# Reviewing a minibinder for the ribonuclease VapC

The target was VapC, a bacterial ribonuclease known from toxin-antitoxin systems, and the binder was a 65-residue minibinder. All structures and binding effects described here came from computation, not measurement.

Target sequence: MGVLDALRGRQTYLDANVFIYALNAFPAFEAELRALFTAIEAGVVRCVTSQLTLAELLVKPFREGDQNAAASCRRAVTDRPGLAVAPITLDVLVEAAMERAAHSLRLPDAIHVATARLTGCAAFLTNDTQVSGSAELEVLYLSDAATA

Starting design: SGLTPEDNRQMFELQDRILANLPPGKEITWWDARIDVVKYFHARNAAKRKGEPTLTPEEFEALYQ

Predicted complex (target, then binder):
Amino acid sequence: MGVLDALRGRQTYLDANVFIYALNAFPAFEAELRALFTAIEAGVVRCVTSQLTLAELLVKPFREGDQNAAASCRRAVTDRPGLAVAPITLDVLVEAAMERAAHSLRLPDAIHVATARLTGCAAFLTNDTQVSGSAELEVLYLSDAATA
Amino acid sequence: SGLTPEDNRQMFELQDRILANLPPGKEITWWDARIDVVKYFHARNAAKRKGEPTLTPEEFEALYQ
């Protein structure tokens, strides 16, 4: 079962490392990430990420002075038919504080989880997070979904 | 991993040329071009480490014509 099948038509939150792997065509996930982002461009999936994702992606390009890498990050984290980029609102920050208090999450992870919850995501796609799944938000690991 | 800032600059330039010069009737997405080019650079860098021949960026670009 590939990544698209694992989404099961649900609104799905994309963690920052999904974008990192796609932008770098990480060999183990390349075909599944191509399928996912093609579906996003076609508007046949419903994905959400946060403005925080862009900030996380831009650190390395800015540190290295790499304008092309920064442009790629901006292109990847842009609203489109299959991808909504949610703002970091006060409601998100309050929810993130609750998530961090309850689950000992690092603040960036808590903001991602809060954004997923407040935007109504049922799935959370990532490859390396300490976020725990729940009945309301299933964590899908890219490595598991890509090899199924 | 292994991709340098210079690699990233060259990949973006190659990707843009591929998308801009696609022949009529051939369509690939921005993501298809990105992933194809990055895969090419991974394979090229691996081949260089082994001393094996590899396509130049110009030869790779020509595959889309």
């Amino acid at each position: 079962m590939g990544v698209l099948d694992a989404l099961r038509g649900r609104q799905t939150y994309l963690d920052a490392n999904v974008f990192i792997y796609a932008l770098n065509a990480f060999p183990a996930f390349e075909a599944e990430l191509r399928a996912l982002f093609t579906a996003i461009e076609a508007g046949v999936v419903r994905c959400v990420t946060s403005q925080l994702t862009l900030a996380e992606l831009l650190v390395k390009p800015f540190r290295e002075g790499d304008q092309n890498a920064a442009a790629s990050c901006r292109r990847a984290v842009t609203d489109r038919p299959g991808l909504a980029v949610a703002p970091i609102t006060l409601d998100v920050l309050v929810e993130a504080a609750m998530e961090r208090a309850a689950h000992s999450l690092r603040l960036p992870d808590a903001i991602h989880v809060a954004t997923a919850r407040l935007t109504g995501c049922a799935a959370f796609l990532t490859n390396d997070t300490q976020v725990s799944g729940s009945a309301e938000l299933e964590v899908l690991y890219l490595s598991d979904a890509a090899t199924a | 991993s292994g991709l340098t800032p210079e690699d990233n600059r060259q990949m973006f330039e190659l990707q843009d040329r591929i998308l801009a010069n696609l022949p009529p009737g051939k369509e690939i997405t921005w993501w298809d071009a990105r992933i194809d080019v990055v895969k090419y650079f991974h394979a090229r860098n691996a081949a260089k480490r082994k001393g094996e021949p590899t396509l130049t960026p110009e030869e790779f670009e020509a595959l889309y014509q």

The site was mostly helical. It included the target's nonpolar A22, L23, F37 and A76, its charged E30, R34, E41 and R75, and a polar stretch around D66 and N68. The binder's first helix met that stretch, while its second lay across the rest. Each candidate was built on the incumbent, the best design so far, and compared with it.

## 1. N8H and W30Y

Given N8H and W30Y, the binder was predicted to bind worse. Its N8 had hydrogen-bonded to the target's D66, and W30 had rested against the target's L23, S72 and R75. The candidate had no reliable pose, and neither change could be blamed individually.

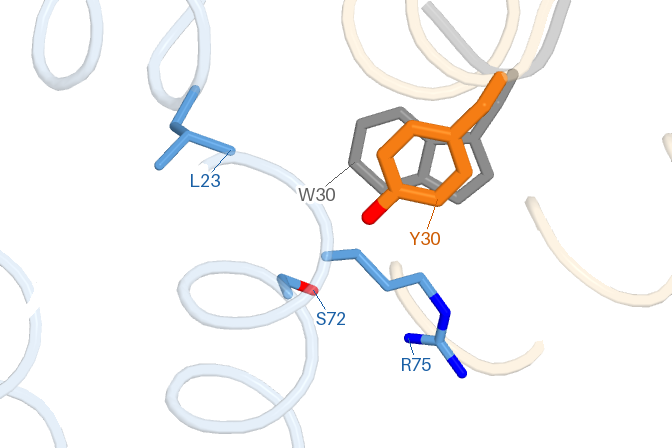
W30Y beside the target's L23, S72 and R75, with the old side chain gray, the new one orange and target residues blue. The close-ups each come from a single predicted structure, whose polar contacts are dashed; the description keeps to bonds found in a majority of the models.

## 2. R49E

According to the model, R49E greatly enhanced binding, and this candidate became the incumbent. Neither side chain at this second-helix position held a steady target contact, though the binder's F12 newly reached the target's A71. The charge reversal may have altered overall electrostatics, but the contacts did not explain so large a gain.

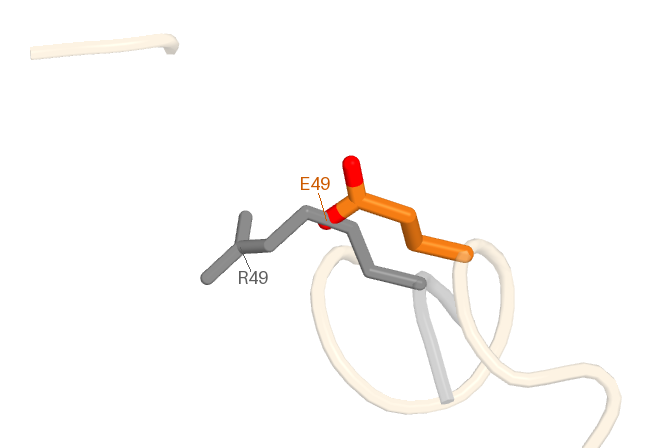
R49E, with no target residue near enough to draw.

## 3. P5A

The computed effect of P5A was detrimental. In the incumbent, this first-helix proline lay against the target's D66. Alanine only grazed it, and the binder's F12 lost the target's A71. Proline's rigid ring may have helped seat this end of the helix.

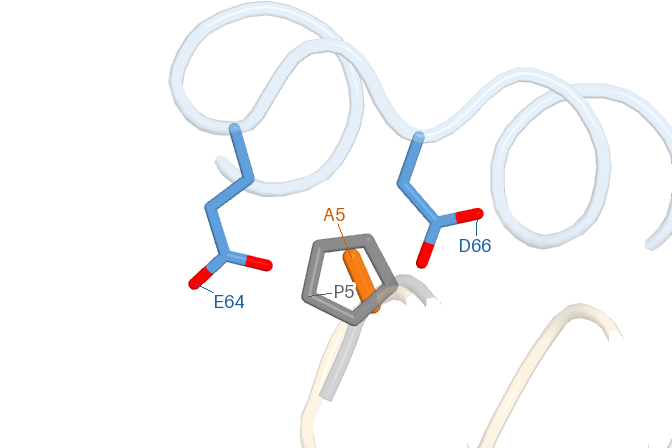
P5A near the target's E64 and D66.

## 4. D32E

With D32E, the modelled complex seemed far more loosely bound. The binder's D32 had formed a salt bridge with the target's R34, whereas the longer glutamate paired with the target's R75 and R80 in a shifted pose. The binder's W31 found new contacts but lost the target's E41, and its W30 and R34 both let go of the target's L23. Keeping the charge was apparently insufficient when the reach changed.

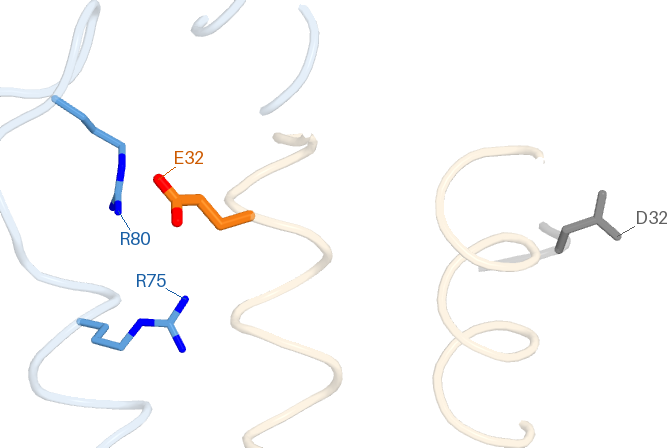
D32E with the target's R75 and R80, the old binder laid onto the new pose.

## 5. W31F

When W31F was made, predicted binding stayed about level, and the incumbent remained. Tryptophan had covered the target's A22, L23, F37, E41 and A76. Phenylalanine kept A22, F37 and A76 and added R80, while the binder's R9 and W30 picked up the target's N68 and A76, respectively. A smaller aromatic ring seemed adequate for this largely nonpolar patch.

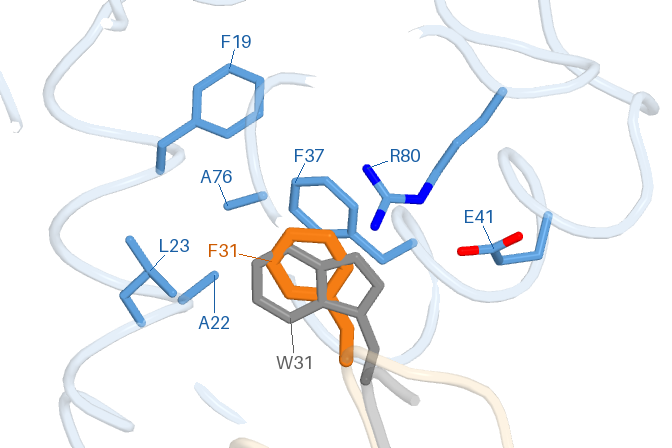
W31F among the target's F19, A22, L23, F37, E41, A76 and R80.

## 6. W30Q and I35R

The candidate carrying W30Q and I35R was predicted to bind far worse than the incumbent. The binder's W30 had leaned on the target's L23 and R75, and I35 on its E30 and R34. No dependable pose emerged. Both replacements traded hydrophobic surface for polar groups, but their shares of the loss could not be separated.

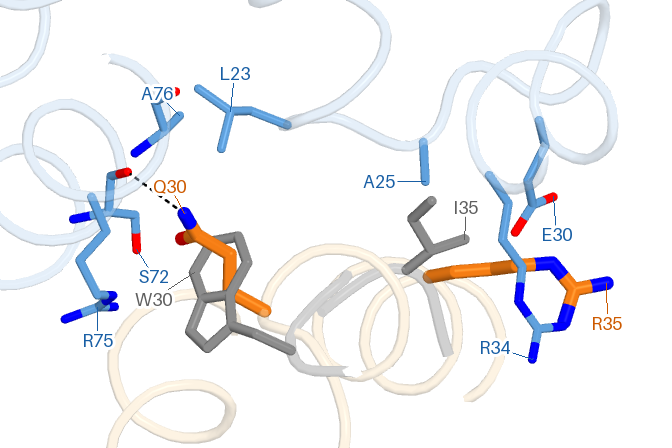
W30Q and I35R with the target's L23, A25, E30, R34, S72, R75 and A76.

## 7. I35E

Given I35E, the binder was expected to bind far worse, and the model could not place it confidently. Isoleucine had probably packed on the hydrocarbon stems of the target's E30 and R34. Although glutamate could in principle pair with that arginine, it would also bring a like charge toward E30 and offer less nonpolar surface.

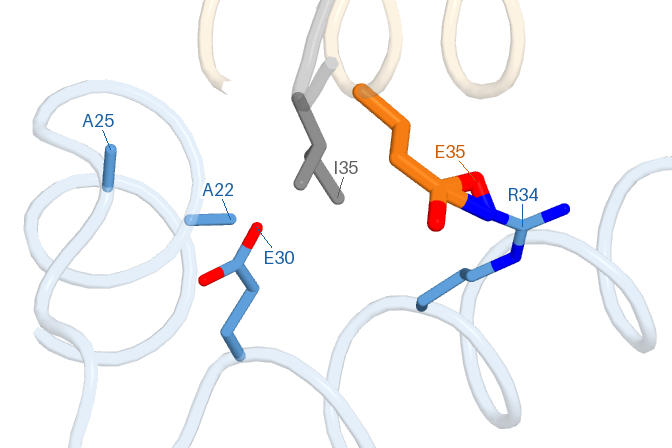
I35E near the target's A22, A25, E30 and R34.

## 8. V38I

The model indicated that V38I greatly diminished binding. The binder's valine had sat against the target's N24 and A25, and with isoleucine the pose became uncertain. The chemistry was almost unchanged, which suggested there was little room for another carbon.

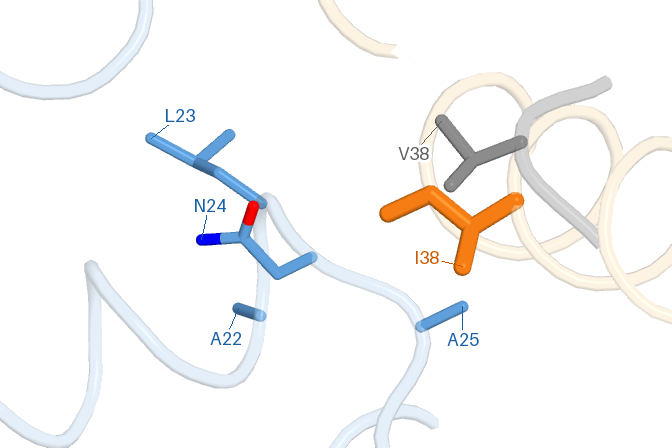
V38I beside the target's A22, L23, N24 and A25.

## 9. F12Y

The predicted effect of F12Y was unfavorable. On the binder's first helix, phenylalanine had touched the target's N68 and A71. Tyrosine kept N68 but exchanged A71 for A69 and S72. Its hydroxyl made no evident hydrogen bond, so the extra bulk may have been awkward to accommodate.

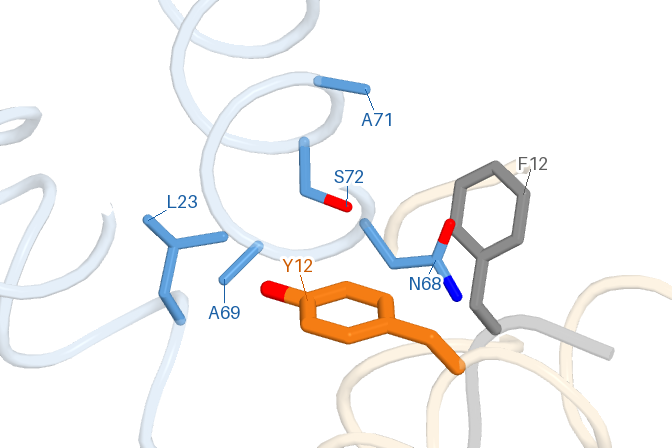
F12Y with the target's L23, N68, A69, A71 and S72.

## 10. V38S

With V38S, the computed complex appeared much looser. Serine kept the target's A25 but lost N24, and a new contact between the binder's H42 and the target's P27 did not compensate. Together with V38I, this suggested a snug space that the larger residue crowded and the smaller, polar one underfilled.

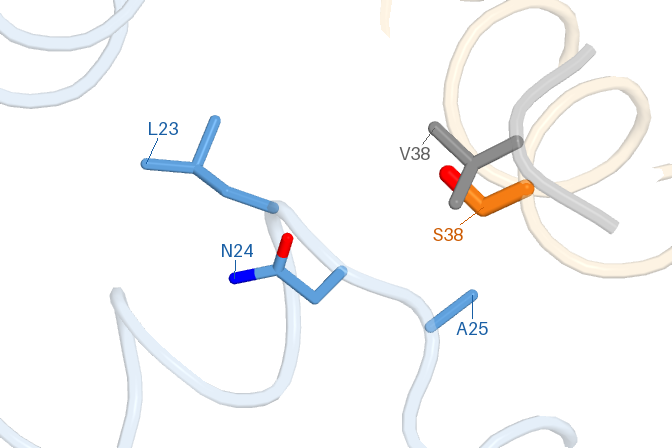
V38S beside the target's L23, N24 and A25.

## 11. N8H

When N8H was made alone, predicted binding went down. The binder's asparagine had hydrogen-bonded to the target's D66. In a different pose, histidine instead bonded to the backbone of the target's A25 and lay against A25, F26 and P27. These contacts apparently did not make up for leaving the original arrangement.

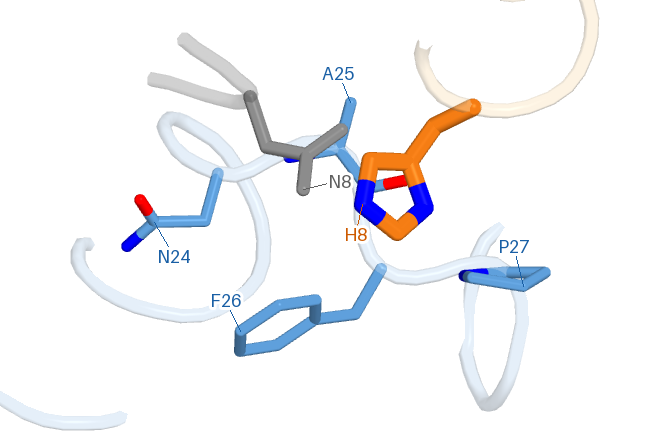
N8H with the target's N24, A25, F26 and P27, the old binder laid onto the new pose.

## 12. I35V

The I35V candidate was judged a far weaker binder in the model, with no trustworthy pose. Valine kept the branching and hydrophobicity but was a carbon shorter. Since I35E had also fared badly, packing against the target's E30 and R34 probably required both isoleucine's nonpolar character and its reach.

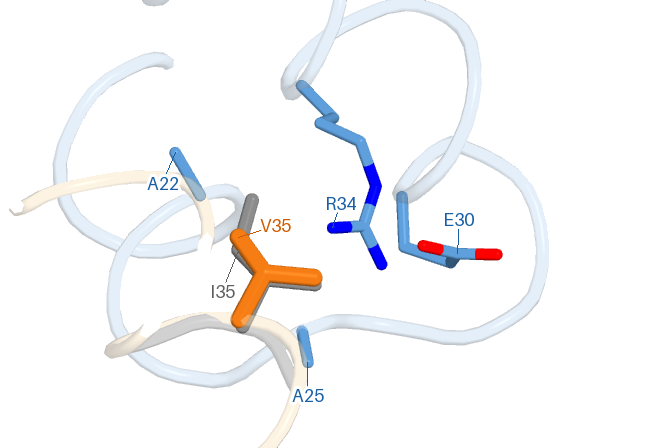
I35V near the target's A22, A25, E30 and R34, the variant laid onto the earlier design's pose.

## 13. N8W

Given N8W, the binder was predicted to hold the target less well. The hydrogen bond to the target's D66 disappeared, and tryptophan spread along the target from L23 to P27 in a shifted pose. The binder's F12 lost the target's N68 and A71, while its W31 traded E41 for F19. As with N8H alone, the ring seemed to gain packing at the expense of existing contacts.

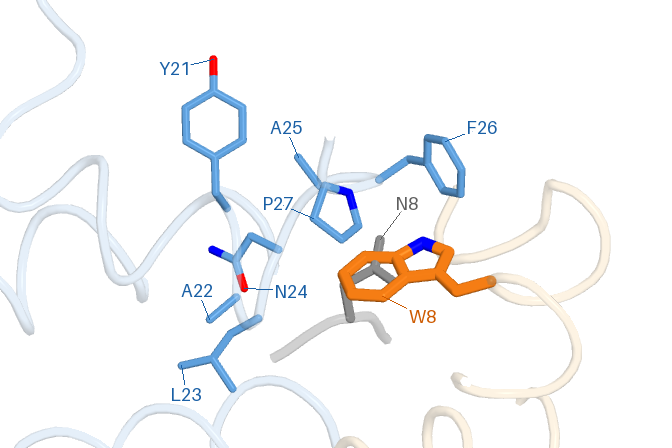
N8W along the target's Y21 through P27, the old binder laid onto the new pose.

## 14. N8H and R34Q

By the model's account, N8H with R34Q enhanced binding, and both were carried forward. This time the binder's H8 kept the hydrogen bond to the target's D66 and also packed against D66 and A69. Its Q34 preserved the arginine's hydrogen bond to the target's L23 backbone and added packing on L23. The binder's R9 gained the target's N68, and W30 exchanged L23 for A76.

Because N8H alone had fared worse on the same incumbent, the shorter, neutral glutamine probably allowed histidine to settle at D66. R34Q was never tried alone, so whether histidine added anything remained unknown.

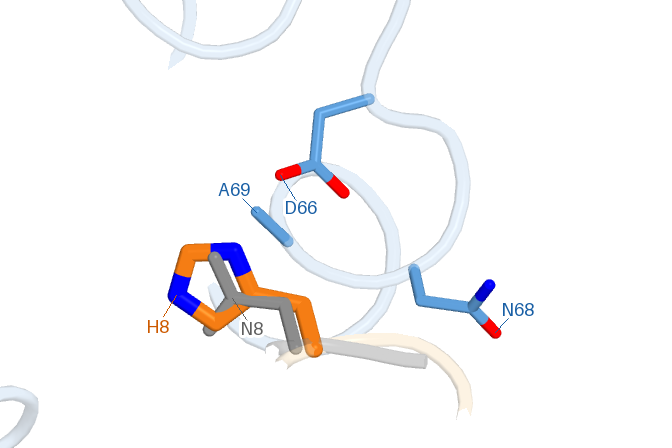
N8H with the target's D66, N68 and A69.

## 15. W30D and W31A

The modelled effect of W30D with W31A was severely detrimental, leaving no credible pose. The binder's W30 had contacted the target's R75 and A76, and W31 had covered the patch around the target's F37. Removing both rings probably stripped away the main hydrophobic contact, although the two changes were not isolated.

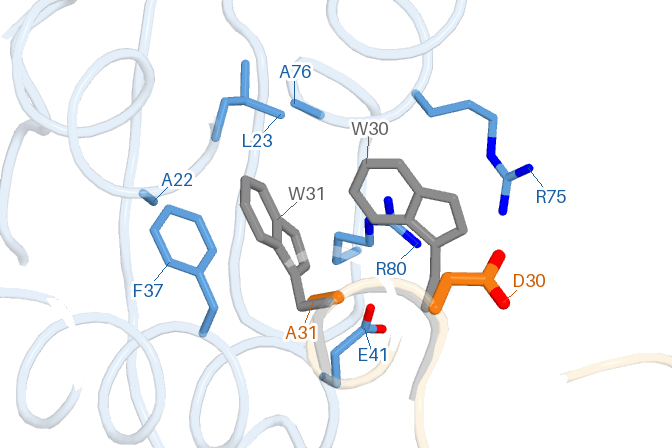
W30D and W31A with the target's A22, L23, F37, E41, R75, A76 and R80, the variant laid onto the earlier design's pose.

## 16. F12A

With F12A, the predicted complex seemed more tightly bound, and this candidate became the incumbent. Alanine retained the target's N68 and gave up A71, so lost contact area could not itself explain the gain. Given the earlier F12Y result, a small, helix-favoring residue may have fitted this polar surface more easily than a ring.

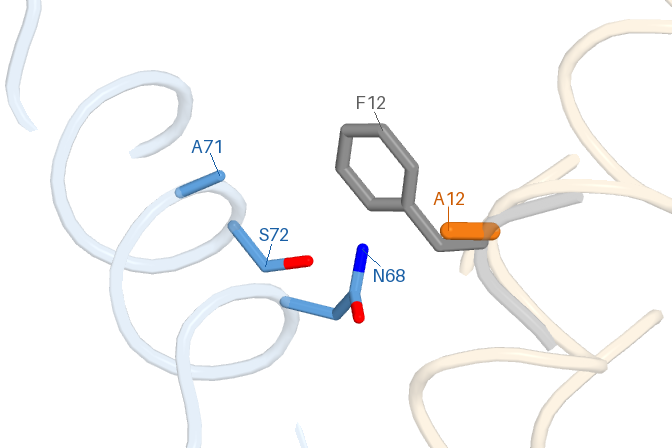
F12A beside the target's N68, A71 and S72.

## 17. A20K

When A20K was made, computed binding stayed about the same, and the change was not kept. Neither alanine nor lysine at this first-helix position touched the target consistently, which fitted the neutral result.

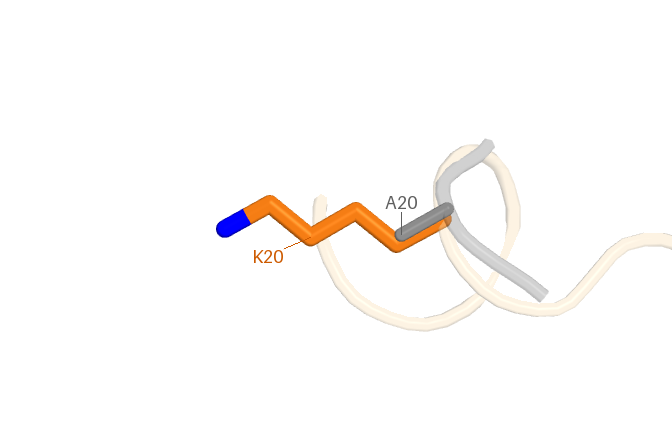
A20K, with no target residue within drawing range.

## What the predictions favored

The best design was candidate 16, carrying N8H, F12A, R34Q and R49E. It was predicted to bind far better than the start, with a confidently modelled interface.

Final design: SGLTPEDHRQMAELQDRILANLPPGKEITWWDAQIDVVKYFHARNAAKEKGEPTLTPEEFEALYQ

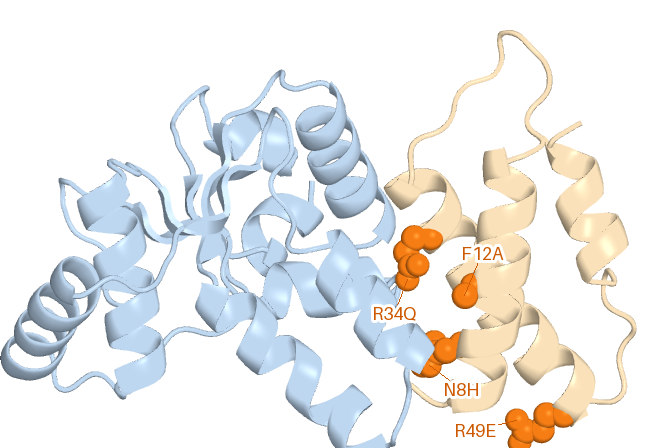
The final complex, with the target pale blue, the binder pale orange and side chains that differ from the start as orange spheres.

The predictions favored a closely fitted second helix. The binder's W30 lay against the target's L23, S72 and R75, beside an aromatic residue at 31, either tryptophan or phenylalanine, over the target's F37 patch. The binder's I35 suited the target's E30 and R34, and V38 suited N24 and A25. The binder's D32 and D36 paired with the target's R34, and K39 with its E30, though D36 and K39 were never varied.

On the first helix, the model preferred proline at 5, a small residue at 12, and a hydrogen bond from 8 to the target's D66. Histidine served there only alongside the binder's Q34, which held the target's L23 backbone. Glutamate at 49 was strongly favored for reasons the contacts left open.

The predictions argued against resizing or adding polarity at binder positions 35 and 38, lengthening D32, removing both tryptophans, or adding rings that drew position 8 away from the target's D66.